Scientist: The target is a post-transcriptional regulator from Vagococcus, possibly one domain of it, and the binder is a nanobody, numbered sequentially.

Target: MTNKLKWREAFLLRHSLKRKLKEFHRAGYLNVVETEMWDYLIEKKWKSSSDKTITEYKNDIKNIVINDFFDYQQLKAQVKNVDSFDFGDIQDLL

Starting design: QVQLQESGGGLVQAGGSLRLSCAASGNSSALYWVGWYRQAPGKEREFVAAINRGGSTDYADSVKGRFTISRDNAKNTVYLQMNSLKPEDTAVYYCASILYGYWGQGTQVTVSS

Folding the sequences together gives this model.
Amino acid sequence: MTNKLKWREAFLLRHSLKRKLKEFHRAGYLNVVETEMWDYLIEKKWKSSSDKTITEYKNDIKNIVINDFFDYQQLKAQVKNVDSFDFGDIQDLL
Amino acid sequence: QVQLQESGGGLVQAGGSLRLSCAASGNSSALYWVGWYRQAPGKEREFVAAINRGGSTDYADSVKGRFTISRDNAKNTVYLQMNSLKPEDTAVYYCASILYGYWGQGTQVTVSS
Repeated sequence: MTNKLKWREAFLLRHSLKRKLKEFHRAGYLNVVETEMWDYLIEKKWKSSSDKTITEYKNDIKNIVINDFFDYQQLKAQVKNVDSFDFGDIQDLL
Repeated sequence: QVQLQESGGGLVQAGGSLRLSCAASGNSSALYWVGWYRQAPGKEREFVAAINRGGSTDYADSVKGRFTISRDNAKNTVYLQMNSLKPEDTAVYYCASILYGYWGQGTQVTVSS
């Protein structure tokens, strides 16, 4: 997995994620947790190595579809229950 | 929950070396970028070095060639190898999750002349 996100961009994106988290909570999705949103973005949404601008990164966060996030969480939970299963292999099936 | 614990600080003579460790608890992509920062008495906290899960690194100009950041993903631990230490390197060194904005407690490095 080769993600092109640079550390200065990551630093700037913190506020965008916190704002999106609040949006989900206001919409009634109180079980959404910030670390799991980062997991979704890094391991699923931004998995492929492509150069993105900071604006494109911010738009990706703004446009997270809650059902796509929950689908990823359910798959991740299945991998957790199967200790020997390589998470990378599951990413290929998604 | 992400927690970070620094270790390896101490007193060392100028020209000496130290290796700092940052042990992370939790396996989250919030740790995709981990950085080292430092704060000397009476100064603002400043960037030292950062590394991502894939091994890409960045360094402050003041430490390039002397410090090396590395990462052991299996141990969930980030290291800062500090060589050719100078009195100006004296500071509290902090490990941080850059994405999450979380900081360790810090470890003191004191470089005597």

How does it sit?

Colleague: Structures and changes in binding alike are predictions here, not measurements. The binder's CDR3 lies against the target's helices, from Trp7, Ala10 and Phe11 to Glu34, Thr35 and Trp38. CDR1 reaches the target's N-terminal stretch, plus Asp39, Ile42 and Glu43. CDR2 and framework Phe47 also meet target Trp7. Each trial is compared with the incumbent, the best design so far.

Scientist: What about Ile98 to Lys with Leu99 to Thr? In CDR3, Ile98 rests on target Trp7, Ala10 and Phe11, and Leu99 on Ala10 and Trp38.

Colleague: A large predicted loss, with no reliable pose. A charge and a small polar group probably suit this hydrophobic patch poorly, though their effects can't be separated.

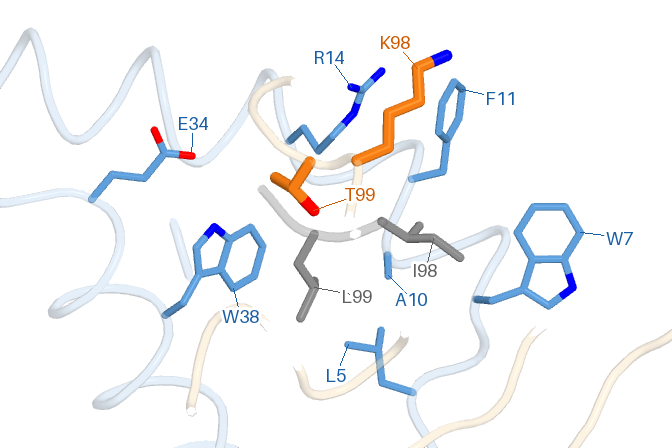
Ile98 to Lys and Leu99 to Thr on the earlier pose, near target Trp7, Phe11 and Trp38, with old side chains gray, new ones orange and target residues blue. In every panel, a dashed line is a polar contact in that particular model; a bond that most other predictions lack is treated as absent in the text.

Scientist: And Trp33 to Val? This CDR1 tryptophan hydrogen-bonds to the target's Leu5 backbone and lies against Lys6 and Trp7.

Colleague: A large predicted gain, making this the incumbent. Valine nestles against target Leu5, Trp7 and Ala10, while binder Tyr32 gains contacts with target Leu5 and Trp46. Removing bulk may let the loop settle closer.

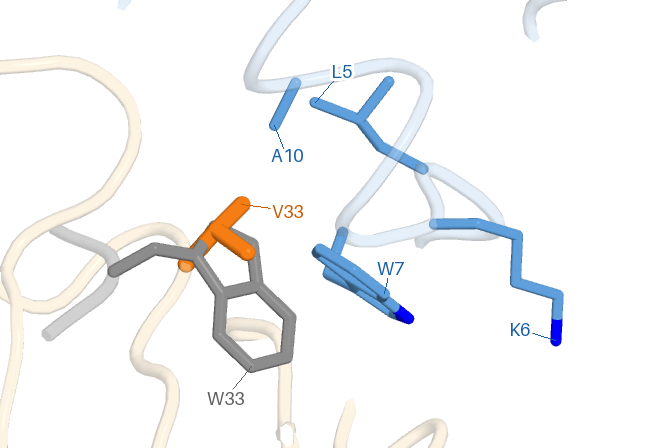
Trp33 to Val, beside target Leu5, Lys6, Trp7 and Ala10.

Scientist: Tyr32 to Phe with Asn52 to Ser? Tyr32 hydrogen-bonds to target Asn3 and the Trp46 backbone, and touches Leu5, Ile42 and Trp46. Asn52, in CDR2, bonds to the target backbone at Asn3 and Leu5.

Colleague: The pair is predicted to bind much worse, and its placement is uncertain. Losing the hydroxyl and the amide together may loosen the hold on the target's N-terminal stretch.

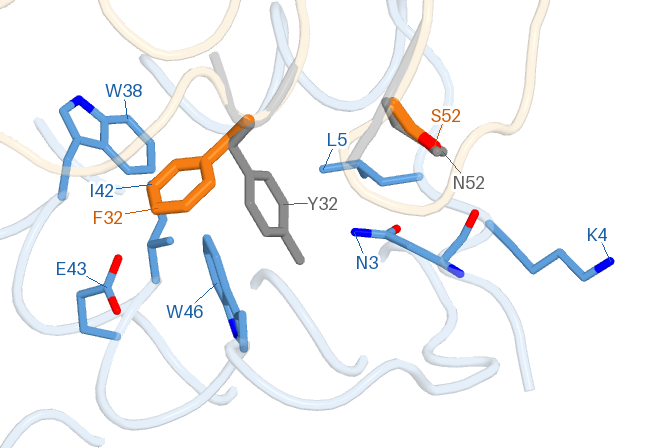
Tyr32 to Phe and Asn52 to Ser on the earlier pose, near target Asn3, Leu5 and Trp46.

Scientist: Asn52 to Gln with Tyr100 to Asn? Besides Asn52's backbone bonds, that involves CDR3's Tyr100, which now contacts target Thr35, Trp38 and Ile42 and hydrogen-bonds to Asp39 and, through its backbone, Arg14.

Colleague: That is predicted to be strongly deleterious, leaving no dependable pose. Glutamine may overreach, and asparagine lacks the ring's packing surface; either could be responsible.

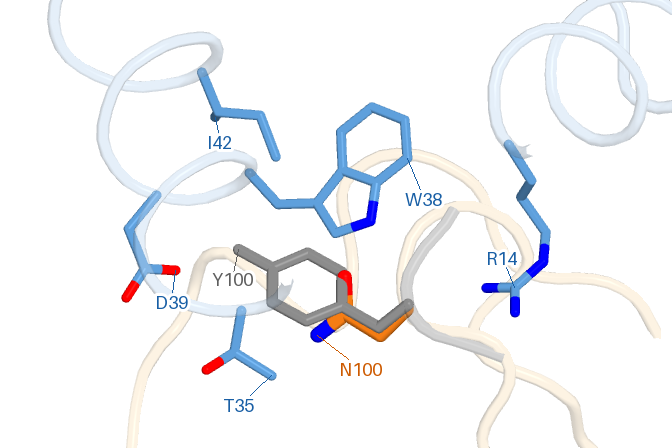
Tyr100 to Asn on the earlier pose, near target Trp38, Asp39 and Ile42.

Scientist: Val33 to Leu with Asp58 to Val? Val33 touches target Leu5, Trp7 and Ala10. Asp58, in CDR2, hydrogen-bonds to target Trp7 and forms a salt bridge with Arg8.

Colleague: The predicted loss is large. Leu33 touches only target Trp7, and Val58 meets Asn3, Lys4 and Trp7 without either polar link. Losing the carboxylate is a plausible cause, but isn't isolated here.

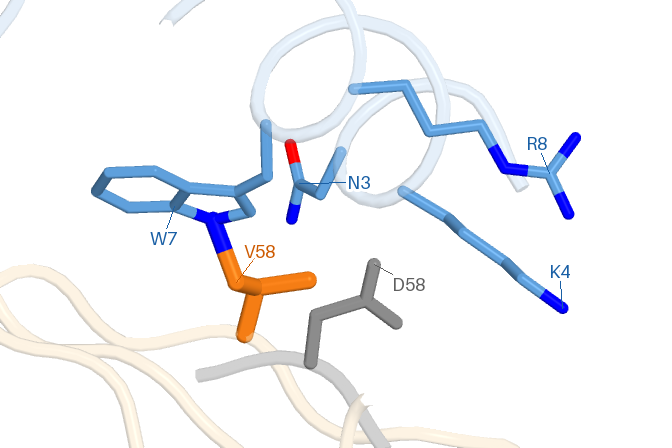
Asp58 to Val, beside target Asn3, Lys4, Trp7 and Arg8.

Scientist: Tyr32 to Asp with Gly54 to Ala? The tyrosine leans on target Ile42 and Trp46, while CDR2's Gly54 only grazes Thr2 and Asn3.

Colleague: They are predicted to bind far worse, with no clear pose. A carboxylate probably replaces the ring badly on that nonpolar surface, and alanine might also strain CDR2.

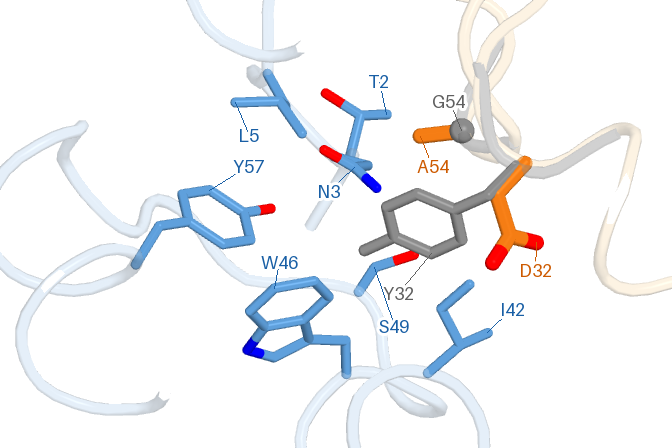
Tyr32 to Asp and Gly54 to Ala on the earlier pose, near target Asn3, Ile42 and Trp46.

Scientist: Suppose Tyr32 to Met comes with Val33 to Phe, changing the residues on target Ile42 and Trp46 and on Leu5, Trp7 and Ala10?

Colleague: A large predicted loss. Met32 keeps only target Ile42. Phe33 adds target Lys6, but binder Ile98 leaves Trp7 and Tyr100 loses hydrogen bonds. Bulk at 33 may displace CDR3, though methionine could share the blame.

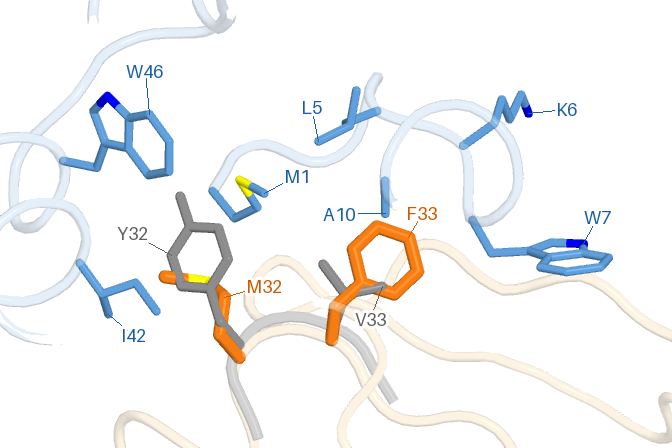
Tyr32 to Met and Val33 to Phe, beside target Trp7, Ile42 and Trp46.

Scientist: Tyr32 to Phe alone, removing the hydroxyl from a residue bonded to target Asn3 and Trp46?

Colleague: It is predicted to be neutral, so the incumbent stays. The hydrogen bonds go, but the ring still covers target Ile42 and Trp46, suggesting that it matters more than the hydroxyl.

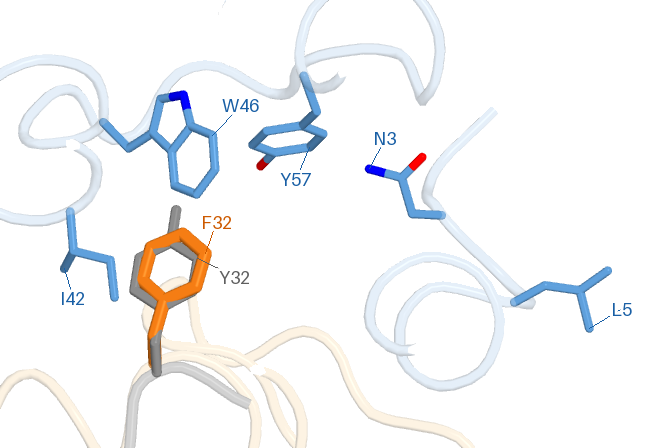
Tyr32 to Phe, beside target Asn3, Ile42 and Trp46.

Scientist: And Asn52 to Ser alone, where the binder bonds to the backbone of target Asn3 and Leu5?

Colleague: That is predicted to bind worse. Serine only brushes those residues, probably being too short, and CDR3 loses its backbone bonds to target Arg14. The drop is smaller than with Phe32 alongside, so those swaps seem to compound.

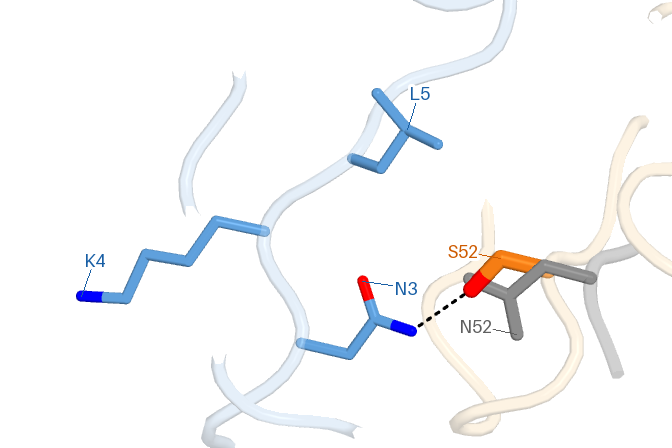
Asn52 to Ser, beside target Asn3, Lys4 and Leu5.

Scientist: How about Ala50 to Leu, a CDR2 residue against target Trp7?

Colleague: A predicted loss. Leucine still touches Trp7, while binder Tyr32 loses its hydrogen bonds and its contact with target Leu5. The extra bulk may nudge the binder out of position.

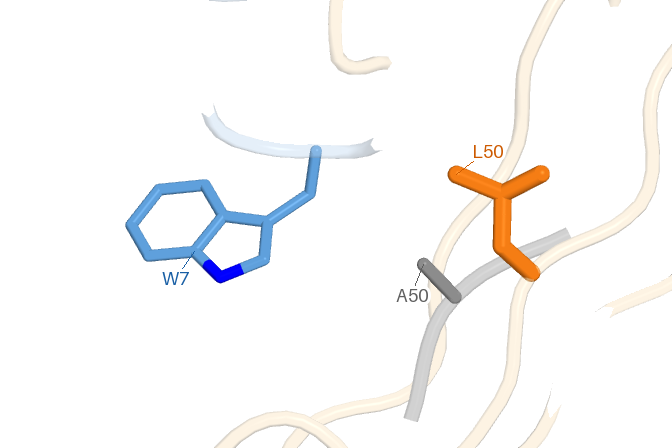
Ala50 to Leu, beside target Trp7.

Scientist: Thr57 to Glu with Tyr100 to Asn? Thr57, in CDR2, has no lasting target contact; Tyr100 spans target Thr35, Trp38, Asp39 and Ile42.

Colleague: The combination is predicted to be highly deleterious, with no trustworthy pose. Both trials with Asn100 fare this way, which points toward the missing ring without isolating it.

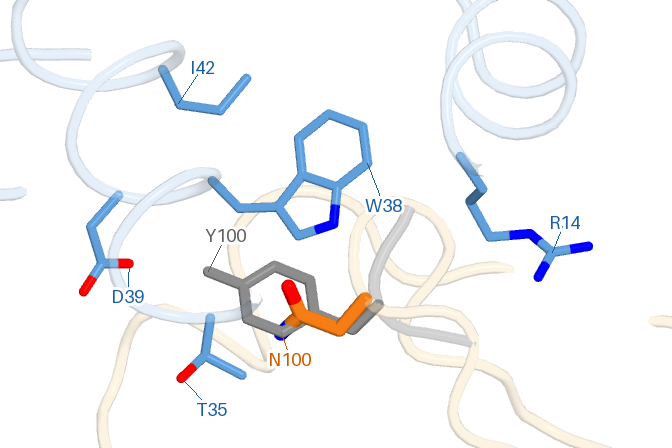
Tyr100 to Asn, near target Thr35, Trp38, Asp39 and Ile42.

Scientist: Thr57 to Ser, at that same noncontacting position?

Colleague: Predicted binding is essentially unchanged, and the swap isn't kept. Serine makes no regular contact either, so the methyl group appears dispensable.

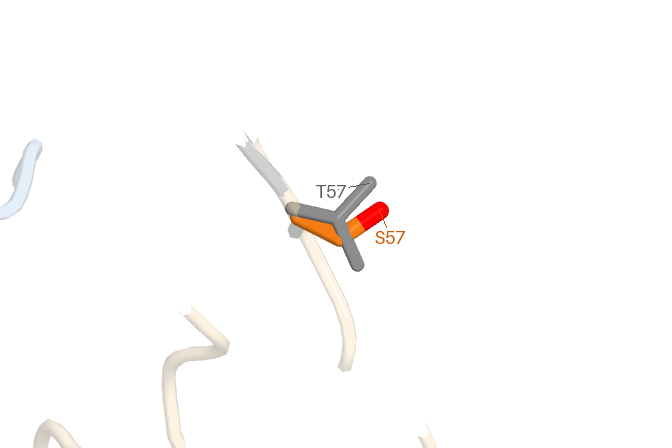
Thr57 to Ser, with no target residue close enough to draw.

Scientist: Asn52 to Ile, replacing the amide that bonds to target Asn3 and Leu5?

Colleague: By itself it gives a large predicted loss and no settled pose. Isoleucine's side chain can't hydrogen-bond to that backbone. Given the serine result, both polarity and reach seem to matter.

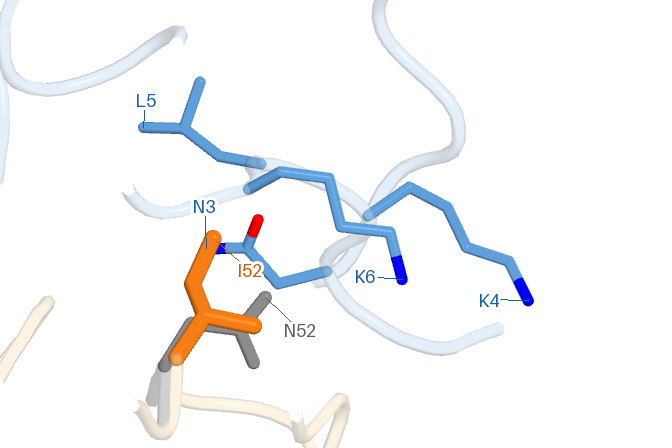
Asn52 to Ile on the earlier pose, near target Asn3 and Leu5.

Scientist: Asp58 to Met, at the partner of target Trp7 and Arg8?

Colleague: It is predicted to bind much worse, and can't be placed reliably. Like valine, methionine offers no charge for Arg8, which supports a need for the carboxylate.

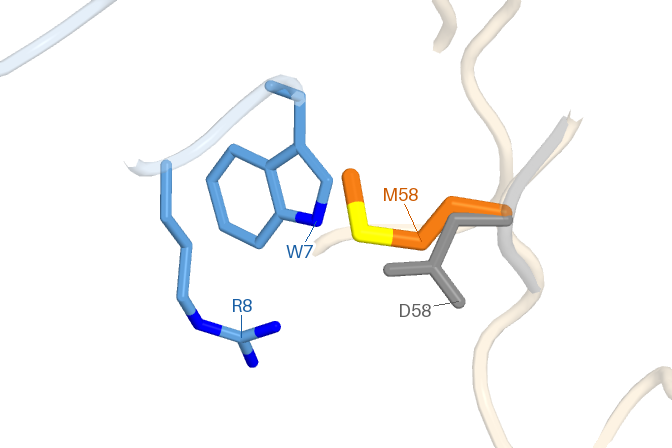
Asp58 to Met on the earlier pose, near target Trp7 and Arg8.

Scientist: Tyr32 to Gly with Ser56 to Tyr? Tyr32 covers target Ile42 and Trp46, and CDR2's Ser56 hydrogen-bonds to target Lys6.

Colleague: The result is a large predicted loss, with the pose unresolved. Glycine removes the ring's packing entirely, and Tyr56 may add crowding; neither is tested alone.

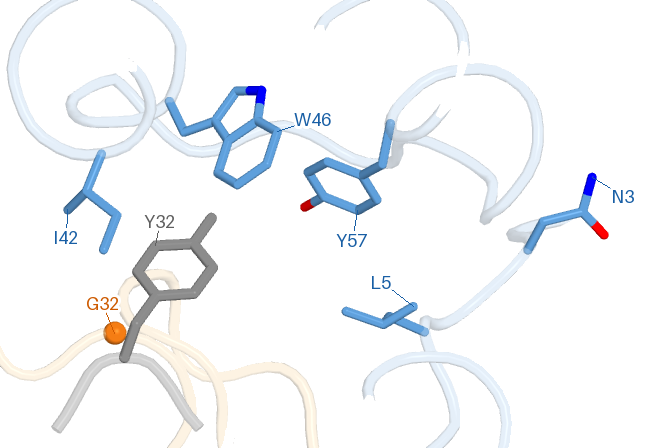
Tyr32 to Gly, near target Leu5, Ile42 and Trp46.

Scientist: Tyr100 to Val with Gly101 to Glu? Tyr100 sits among target Thr35, Trp38, Asp39 and Ile42, and its neighbor skims Arg14.

Colleague: These are predicted to be strongly deleterious. Glu101 forms salt bridges with target Arg14 and Lys18, but Val100 keeps only Trp38. The new charge pairs apparently can't replace the tyrosine's contacts.

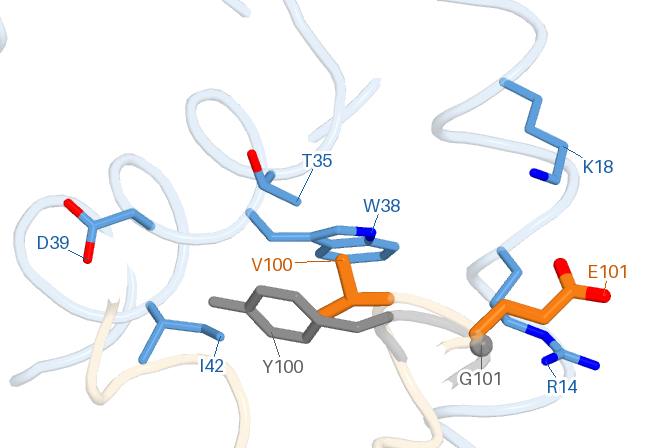
Tyr100 to Val and Gly101 to Glu, beside target Arg14, Lys18 and Trp38.

Scientist: Ser29 to Asn with Val33 to Leu? Ser29, in CDR1, touches target Ile42 and hydrogen-bonds to Glu43; Val33 meets Leu5, Trp7 and Ala10.

Colleague: This is predicted to bind better and becomes the incumbent. Asn29 bonds to both target Asp39 and Glu43 and keeps Ile42, while Leu33 just grazes Ala10. The amide may suit that acidic pair, though the credit can't be divided. Leucine's presence here also points to Val58 in the earlier loss.

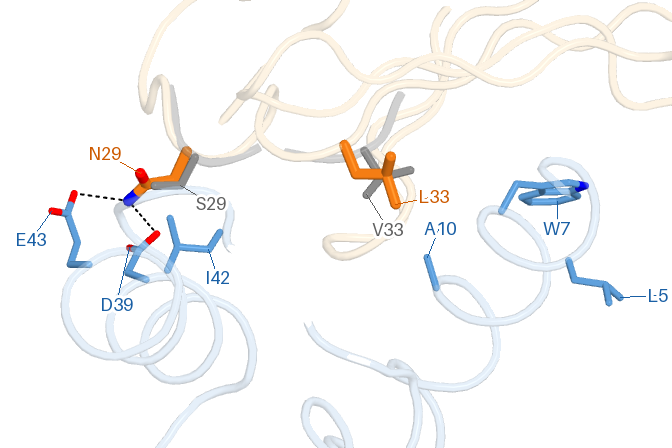
Ser29 to Asn and Val33 to Leu, beside target Ala10, Asp39 and Glu43.

Scientist: Tyr100 to Ile? The tyrosine still touches target Thr35, Trp38 and Ile42, and bonds to Asp39 and Arg14.

Colleague: A large predicted loss. Isoleucine retains target Trp38 and the backbone bond to Arg14, but loses the rest. Hydrophobicity alone seems insufficient without tyrosine's reach and hydroxyl.

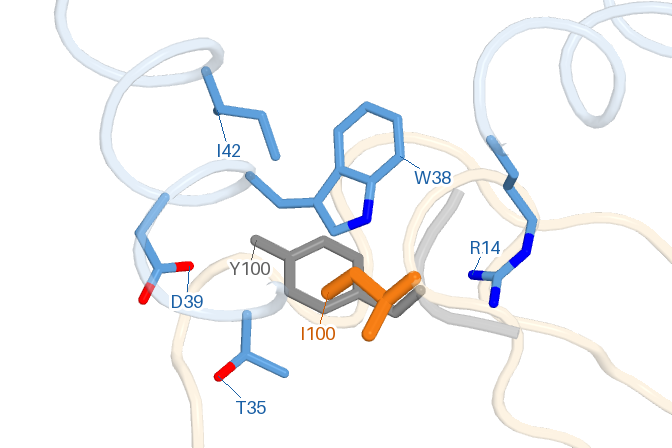
Tyr100 to Ile, beside target Arg14, Trp38, Asp39 and Ile42.

Scientist: Which design comes out best?

Colleague: The one carrying Ser29 to Asn and, by way of valine, Trp33 to Leu. It is predicted to bind far better than the start, with a confidently modelled interface.

Final design: QVQLQESGGGLVQAGGSLRLSCAASGNSNALYLVGWYRQAPGKEREFVAAINRGGSTDYADSVKGRFTISRDNAKNTVYLQMNSLKPEDTAVYYCASILYGYWGQGTQVTVSS

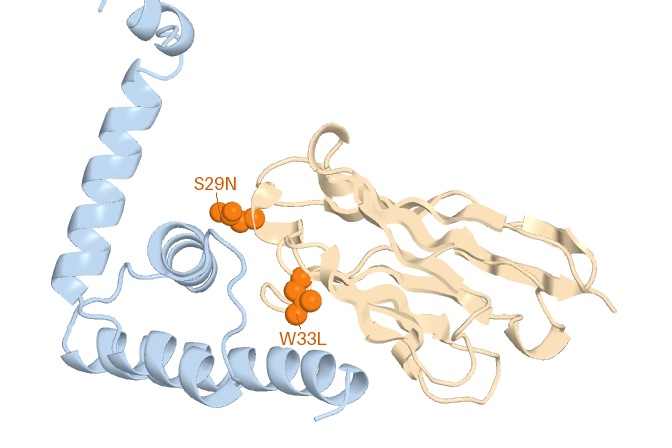
The final complex, with the target pale blue, the binder pale orange and side chains that differ from the start as orange spheres.

Scientist: So what does this target want from a binder?

Colleague: The predictions favor hydrophobic side chains at binder positions 98 and 99, against target Trp7, Ala10, Phe11 and Trp38, with framework Tyr37 and Phe47 also on Trp7. They favor tyrosine at 100, spanning target Trp38, Asp39 and Ile42, and an aromatic ring at 32, on Ile42 and Trp46. Hydrogen-bond donors, Asn27 and Asn29, suit the target's acidic patch at Asp39 and Glu43, while position 33 does best with valine or leucine.

Binder Asn52 and Asp58 are worth keeping: neither is among the final design's main contacts, but every earlier replacement brings a predicted loss. The predictions argue against bulk at 50, large rings at 33, nonpolar residues at 52 or 58, and giving up the ring at 32 or 100.